A leucine sits midway along a β-strand of our target, a PE domain-containing protein from Mycobacteroides. The sequence shown may be just one domain of that protein.

Target: MSWRNTASAEAQEALDTLLSTSIDLAVQNLQKSDSFIPFAVTVNAGQEHSLLSGAGEDAKQTIATLERELASQKDDLAAYALAYDTYVAALGSDAIEVRLQHREGAAMTVHAPYSKRGSIVEVGDLIAQSTTRTIW

Starting design, an 89-residue minibinder: GIFYFNSEELILLALVKYYLKNGYSVEEVKEKVKDLDKEEVEKALEFISIFGVDGLAALTEVVMKKYGGSDPEEVFLKQLKKIAERRKQ

Here is the predicted structure of the unmutated complex.
Amino acid sequence: MSWRNTASAEAQEALDTLLSTSIDLAVQNLQKSDSFIPFAVTVNAGQEHSLLSGAGEDAKQTIATLERELASQKDDLAAYALAYDTYVAALGSDAIEVRLQHREGAAMTVHAPYSKRGSIVEVGDLIAQSTTRTIW
Amino acid sequence: GIFYFNSEELILLALVKYYLKNGYSVEEVKEKVKDLDKEEVEKALEFISIFGVDGLAALTEVVMKKYGGSDPEEVFLKQLKKIAERRKQ
Repeated sequence: MSWRNTASAEAQEALDTLLSTSIDLAVQNLQKSDSFIPFAVTVNAGQEHSLLSGAGEDAKQTIATLERELASQKDDLAAYALAYDTYVAALGSDAIEVRLQHREGAAMTVHAPYSKRGSIVEVGDLIAQSTTRTIW
Repeated sequence: GIFYFNSEELILLALVKYYLKNGYSVEEVKEKVKDLDKEEVEKALEFISIFGVDGLAALTEVVMKKYGGSDPEEVFLKQLKKIAERRKQ
């Protein structure tokens, strides 16, 4: 959360929107499957949102492809979120991992721990950590 | 590969999803959106065939909240017709 004290109001709003959108989309997919295909949500300088989604191939390869596509767009993007399913041993839980980056410099990883019972997905408290910048 | 949806394509995807959730068949949806870009409609349907009709509710809620109103179909269709008219010019 330290980035909230130093980022512009516009950057904070952009990252909050990308984070909430990513978690909601991930939860919806988890309601129908035991995992979800990695995806990215972006916002450009004109405040237009876009979605990049894998097409059902290997998760690690999909994440790598998404990262390359995000990097190719670095001159047009204001921010992105990259979301995928993971397990966090320190939490003893599955989690939605969301990697967030804003052009201004904010870079963070958020974990949304979750449990799934059939179509019921319950998300716990979000855990945010500063992380290494990748495309800016 | 990757599916890529810009903001306009997200609106179309939300509209297609809305029709399917209201019980329209794929053929009925195609007729309702026959004046829109056929390739974009087919991409939306392909995404839904892979990820299900509920796979984009989060993004459609963002779009609906931004354009909010009593009739999401009217809002989305009006916006998409405007886009389609611009492309034909």

That leucine is target Leu51, and the site around it includes strands, helices and loops. Each candidate below makes one change to the working design, the best so far. Every structure and every effect on binding described here is predicted by computation, not measured.

## Candidate 1: L56F

Binder Leu56 lies in the fourth helix. The starting design has no reliable placement on the target, so we cannot assign it contacts. With L56F, predicted binding is far better. Phe56 rests against target Leu25, Phe39 and Leu51, and its larger ring plausibly helps seat the binder on this hydrophobic patch. This becomes the working design.

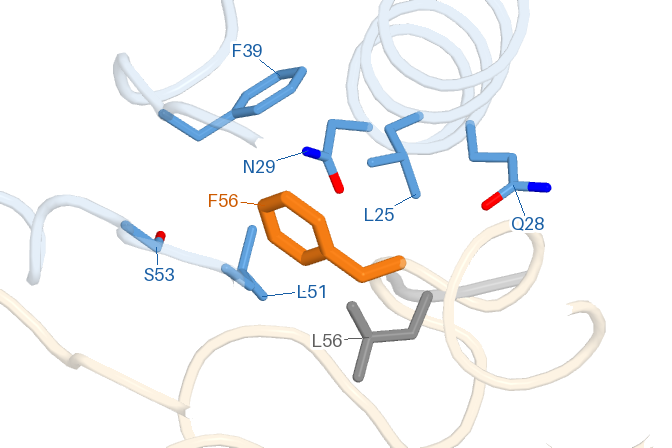
L56F, with the old side chain gray, the new one orange, and target residues including Leu25, Phe39 and Leu51 blue. These views use one predicted model apiece and draw its polar contacts as dashes; some don't hold up in repeat predictions, and the text doesn't count them.

## Candidate 2: F5G

Phe5, in the binder's first strand, lies against target Leu51, and their backbones share a hydrogen bond. The F5G variant's affinity is estimated to be far lower than the working design's. No dependable pose remains. Glycine removes the side chain and makes the backbone more flexible, which probably undermines the strand pairing. Phe5 stays.

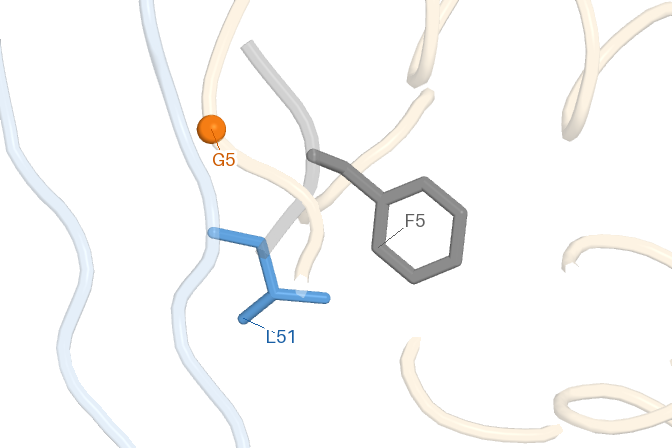
F5G laid onto the earlier design's pose, beside target Leu51.

## Candidate 3: F5W

F5W puts a larger aromatic ring at the same position, next to target Leu51. It is a large predicted loss for binding. Trp5 keeps both the backbone bond and the packing, and binder Gly1 even gains a backbone bond to target Ala55, so the contacts do not explain the result. The position may need something close to phenylalanine's size and shape.

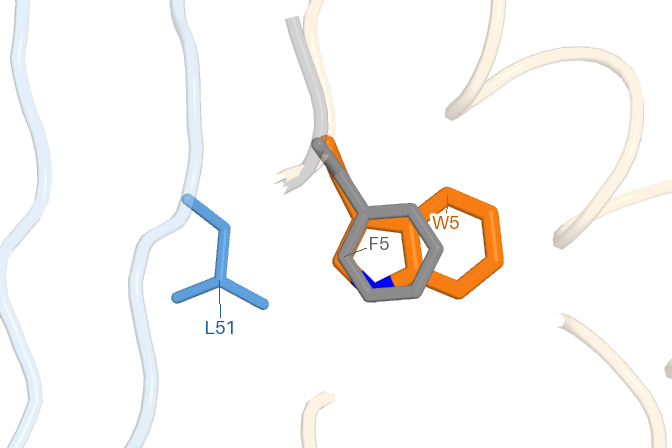
F5W beside target Leu51.

## Candidate 4: G1D

The binder's first residue, Gly1, hydrogen-bonds through its backbone to target Glu57. Set against the working design, G1D is computed to be about equivalent. Asp1 only grazes target Gly54 and Ala55, suggesting that the bond at this chain end is worth little. Gly1 is retained.

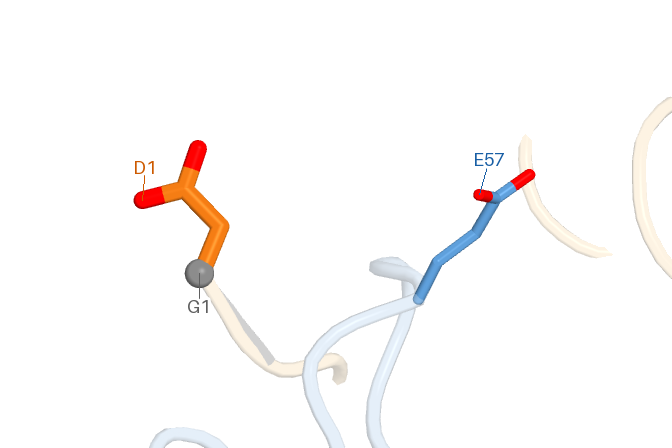
G1D near target Glu57.

## Candidate 5: I2H

Binder Ile2 reaches from the first strand to target Ser53 and to Thr65, Leu66 and Glu69 on a target helix. The estimated affinity of I2H falls far below that of the working design. The variant cannot be placed with confidence. A flat, polar imidazole is probably a poor substitute for a branched hydrocarbon wedged between strand and helix.

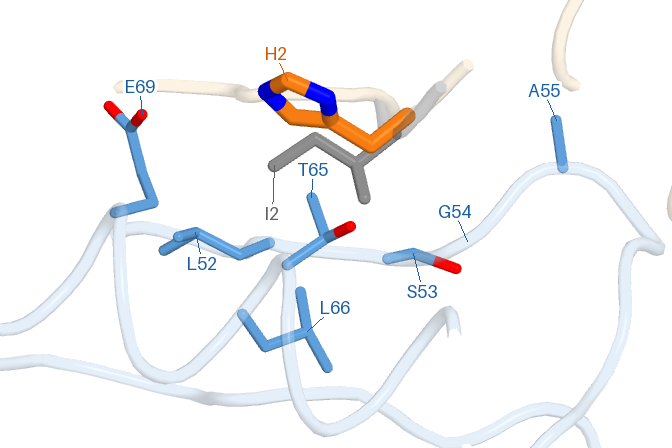
I2H among target residues including Ser53, Thr65, Leu66 and Glu69.

## Candidate 6: Y4W

Further along the binder strand, Tyr4 leans on target Leu52 and Gln73. Y4W is a predicted loss for binding. Trp4 meets the same partners, so the contacts offer no clear cause. Perhaps the bulkier indole is harder to accommodate while reaching nothing new. Tyr4 stays.

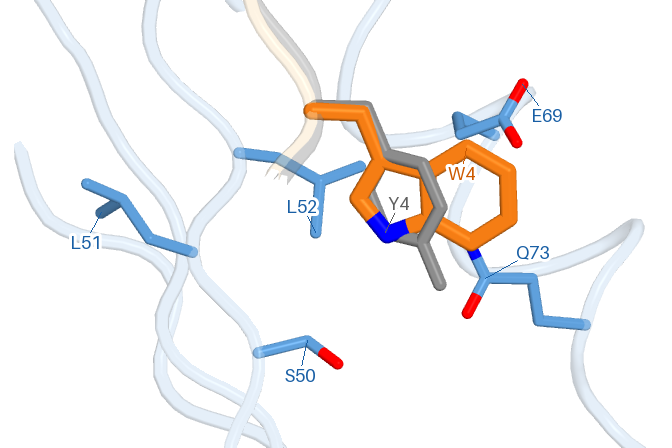
Y4W with target Leu52, Gln73 and their neighbours.

## Candidate 7: V62L

Val62, in the binder's fourth helix, makes no consistent contact with the target. Compared with the working design, V62L is predicted to bind better. Leu62 lightly touches target Thr21 and His49. Its extra reach may help, as may leucine's greater preference for helices than β-branched valine. The change is carried forward.

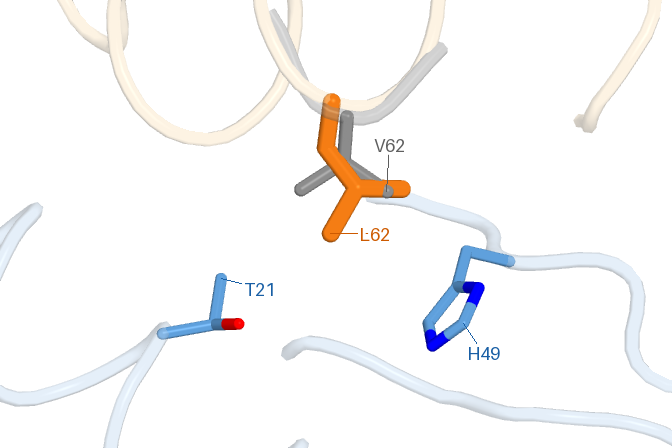
V62L near target Thr21 and His49.

## Candidate 8: F51Y

Binder Phe51, in the third helix, sits against target Ile37. The F51Y variant's affinity is estimated to be lower than the working design's. Tyr51 keeps that contact and adds a hydrogen bond to the backbone of target Gly54. A hydroxyl must give up water to enter an interface, and this bond may not repay the cost.

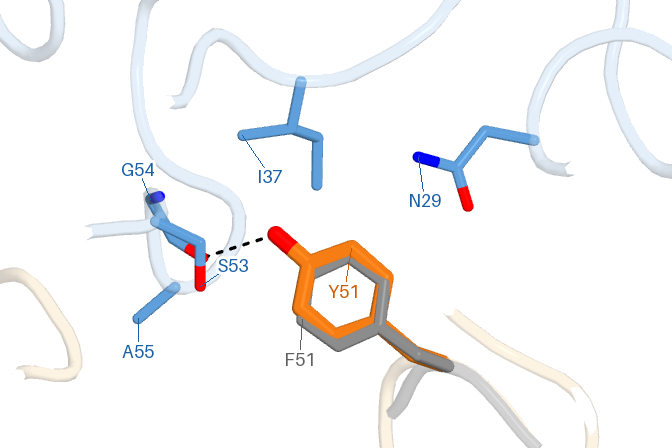
F51Y with target residues including Ile37 and Gly54.

## Candidate 9: L59F

From the fourth helix, binder Leu59 contacts target Leu25 and Leu51. L59F is modelled as a loss for binding. Phe59 keeps both partners and also reaches target Val41. Touching more need not mean fitting better: the rigid ring may crowd the space between helix and target. Leu59 remains.

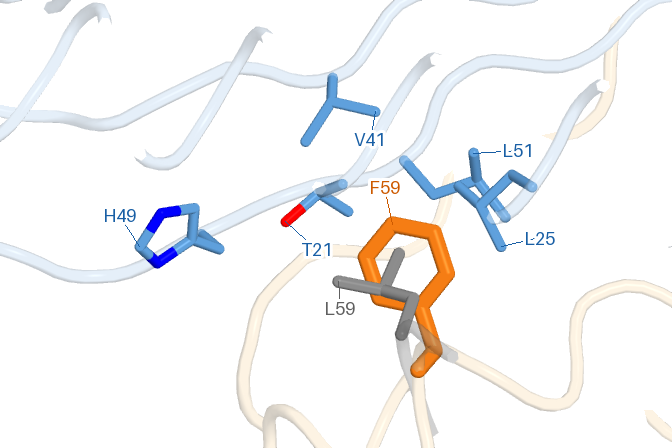
L59F among target residues including Leu25, Val41 and Leu51.

## Candidate 10: A14L

Ala14, in the binder's first helix, has no persistent target contact. Against the working design, A14L comes out better in predicted binding. Leu14 has no persistent contact either, but binder Lys66 now settles against target Gln47 and Glu48. The benefit is presumably indirect, perhaps through firmer packing within the binder. A14L joins L56F and V62L in the working design.

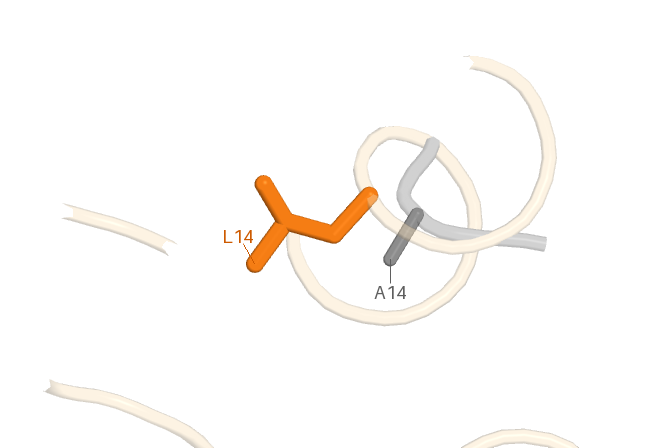
A14L, with no target residue near enough to be drawn.

## Candidate 11: G1H

In this working design, binder Gly1 just brushes target Gly54, Ala55 and Glu57. The estimated affinity of G1H is close to the working design's. His1 lies against target Ala55 and bonds through its backbone to Glu57. A mobile chain end probably gains little from such contacts, and the change is not kept.

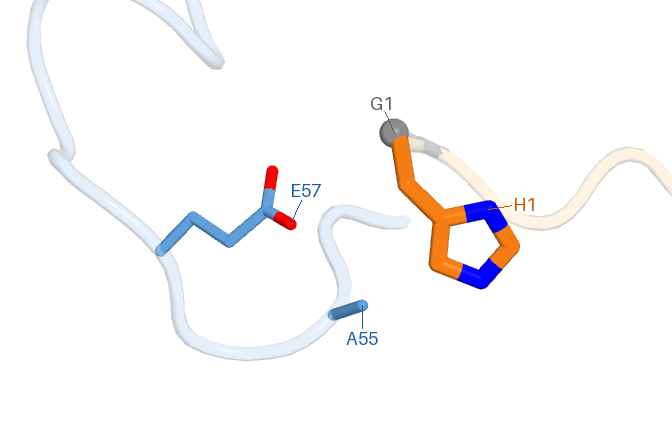
G1H beside target Ala55 and Glu57.

## Candidate 12: I2V

I2V trims one carbon from binder Ile2, which contacts target Ser53, Thr65, Leu66 and Glu69. The change is a computed loss for binding. Val2 keeps Thr65 and Leu66 but loses Ser53 and Glu69, and a new backbone bond from binder Gly1 to target Ala55 does not compensate. Together with I2H, this suggests that both hydrophobic character and reach matter here.

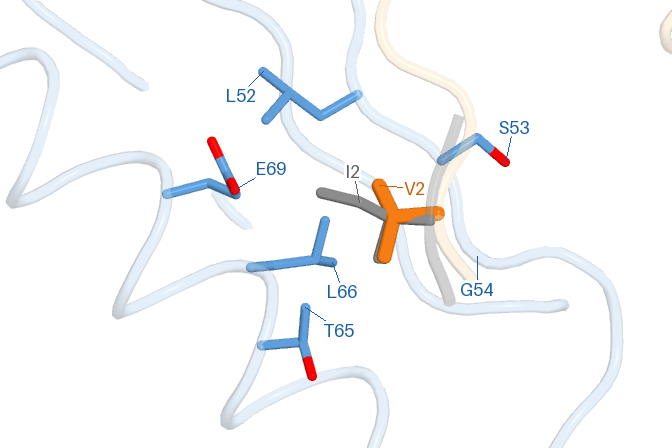
I2V with target residues including Ser53, Thr65, Leu66 and Glu69.

## Candidate 13: L10Q

Binder Leu10, in the first helix, covers target His49, Ser50 and Leu51. Relative to the working design, L10Q is predicted to bind worse. Gln10 trades that packing for a hydrogen bond to the His49 backbone. Binder Phe56 gains packing and a backbone bond with target Asn29, but binder Ser7 loses target Glu48, and binder Phe47 and Leu59 both lose target Leu51. The polar side chain seems to unsettle packing well beyond its own position.

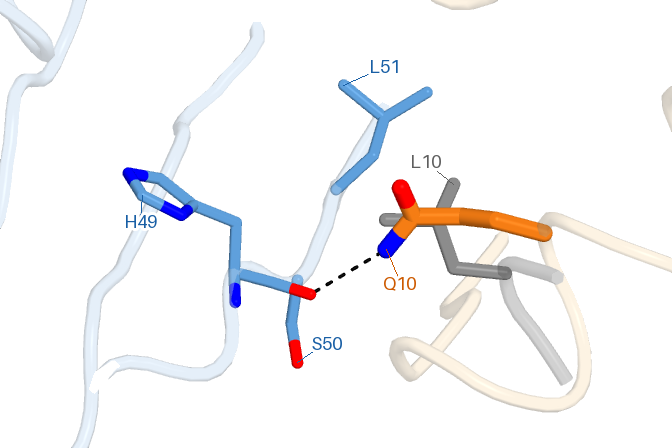
L10Q against target His49, Ser50 and Leu51.

## Candidate 14: D54G

Asp54, in the binder's fourth helix, lies against target Lys32 and forms a salt bridge with it. The D54G variant's affinity is estimated to be near that of the working design. Gly54 scarcely reaches Lys32, and binder Tyr4 loses target Gln73. The bridge probably contributes little, as is common where water competes for the charges. Asp54 is retained.

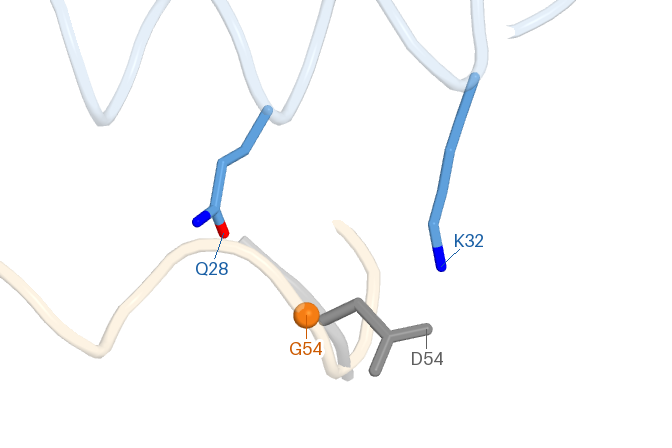
D54G near target Gln28 and Lys32.

## Candidate 15: F56L

Binder Phe56 now makes only glancing contact with target Leu25 and Gln28. F56L, which restores the starting residue, is a predicted gain for binding. Leu56 lightly touches target Leu25, Gln28 and Leu51. Binder Gly55 gains a backbone hydrogen bond to target Asn29 and binder Leu59 reaches target Val41, while binder Phe51 leaves target Ile37.

Notice that the opposite change was strongly favored in the starting design. With Leu14 and Leu62 now in the binder, the ring may no longer be needed to seat it, and a smaller side chain may let the helix settle. F56L is carried forward.

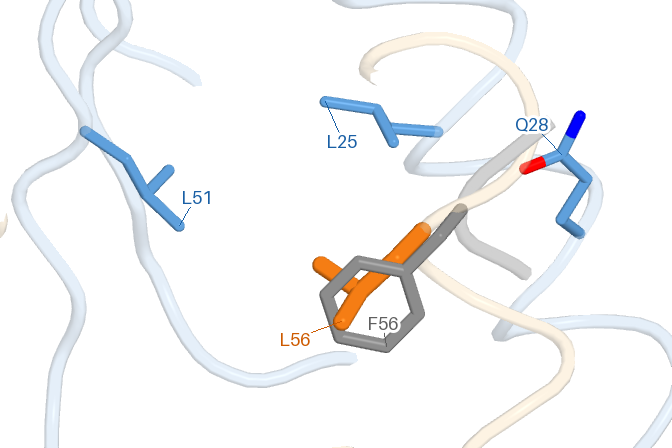
F56L with target Leu25, Gln28 and Leu51.

## Candidate 16: G1W

The backbone of binder Gly1 again bonds to target Glu57. Compared with the working design, G1W is predicted to bind about equally well. Trp1 keeps the bond and adds packing against target Ala55. Since aspartate, histidine and tryptophan all make little difference, this side chain appears unimportant. Gly1 stays.

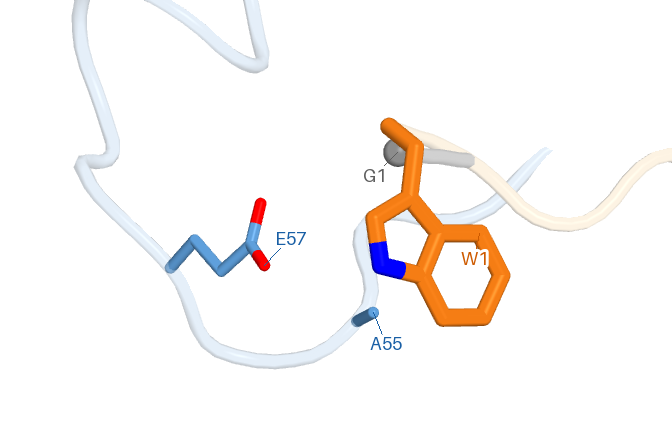
G1W beside target Ala55 and Glu57.

## Candidate 17: F51T

Binder Phe51 now rests on target Asn29. The estimated affinity of F51T is similar to the working design's. Thr51 instead makes a backbone hydrogen bond to target Lys32. The ring seems dispensable in this setting, so tyrosine's earlier penalty may reflect where its hydroxyl landed more than polarity as such. The change is not adopted.

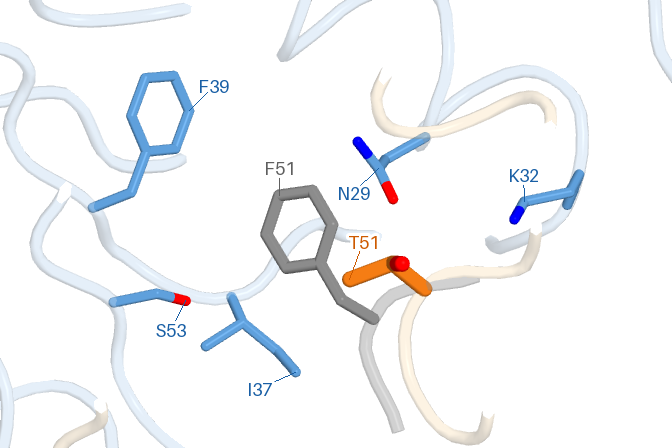
F51T with target residues including Asn29, Lys32 and Ile37.

## Candidate 18: Y4S

Y4S removes the ring of binder Tyr4, which lies against target Leu52. The change is predicted to be binding-neutral. Ser4 only skims target Leu51, Leu52 and Gln73, and binder Lys66 loses its hydrogen bond to the backbone of target Gly46. Recalling Y4W, we can infer that this position tolerates shrinking better than enlarging. The working design is unchanged.

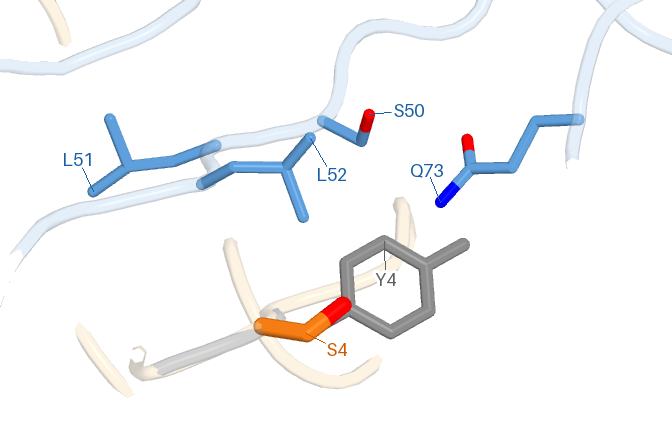
Y4S near target Ser50, Leu51, Leu52 and Gln73.

## The resulting design and its interface

The best design overall is candidate 15. Because position 56 returns to leucine, it differs from the start only by A14L/V62L. Its predicted binding is far better than the start's, and its interface is modelled with confidence.

Final design: GIFYFNSEELILLLLVKYYLKNGYSVEEVKEKVKDLDKEEVEKALEFISIFGVDGLAALTELVMKKYGGSDPEEVFLKQLKKIAERRKQ

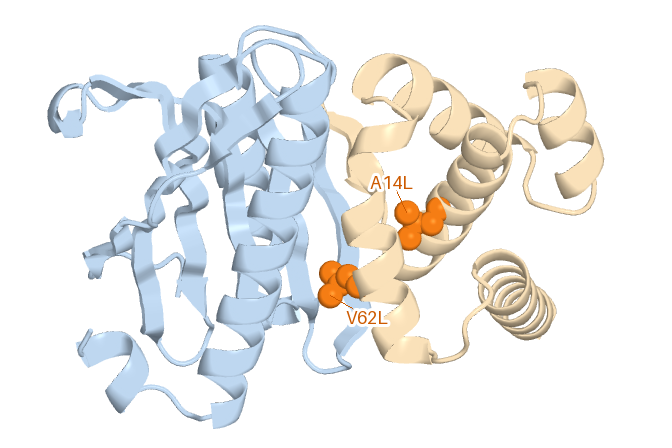
The whole final complex, with the target pale blue, the binder pale orange and the A14L/V62L side chains as orange spheres.

The predictions favor a binder that pairs a strand with the target's, here through backbone bonds from binder Phe3 to target Ser53 and from binder Phe5 to target Leu51. On that strand they prefer isoleucine at position 2, reaching the target helix, and phenylalanine at position 5.

In the binder's helices, they favor leucines: Leu10 over target His49 and Ser50, Leu59 against target Leu25, Val41 and Leu51, and Leu62 beside target Thr21 and His49. Binder Leu14 appears to help indirectly, and once it and Leu62 are present, leucine is also preferred at position 56.

Binder position 1 accepts varied side chains, and the salt bridge at 54 and the rings at 4 and 51 can each be given up at little predicted cost. The changes to avoid, by these predictions, are histidine or the shorter valine at 2, glycine or tryptophan at 5, polar glutamine at 10, tyrosine at 51, and added aromatic bulk at 4 or 59.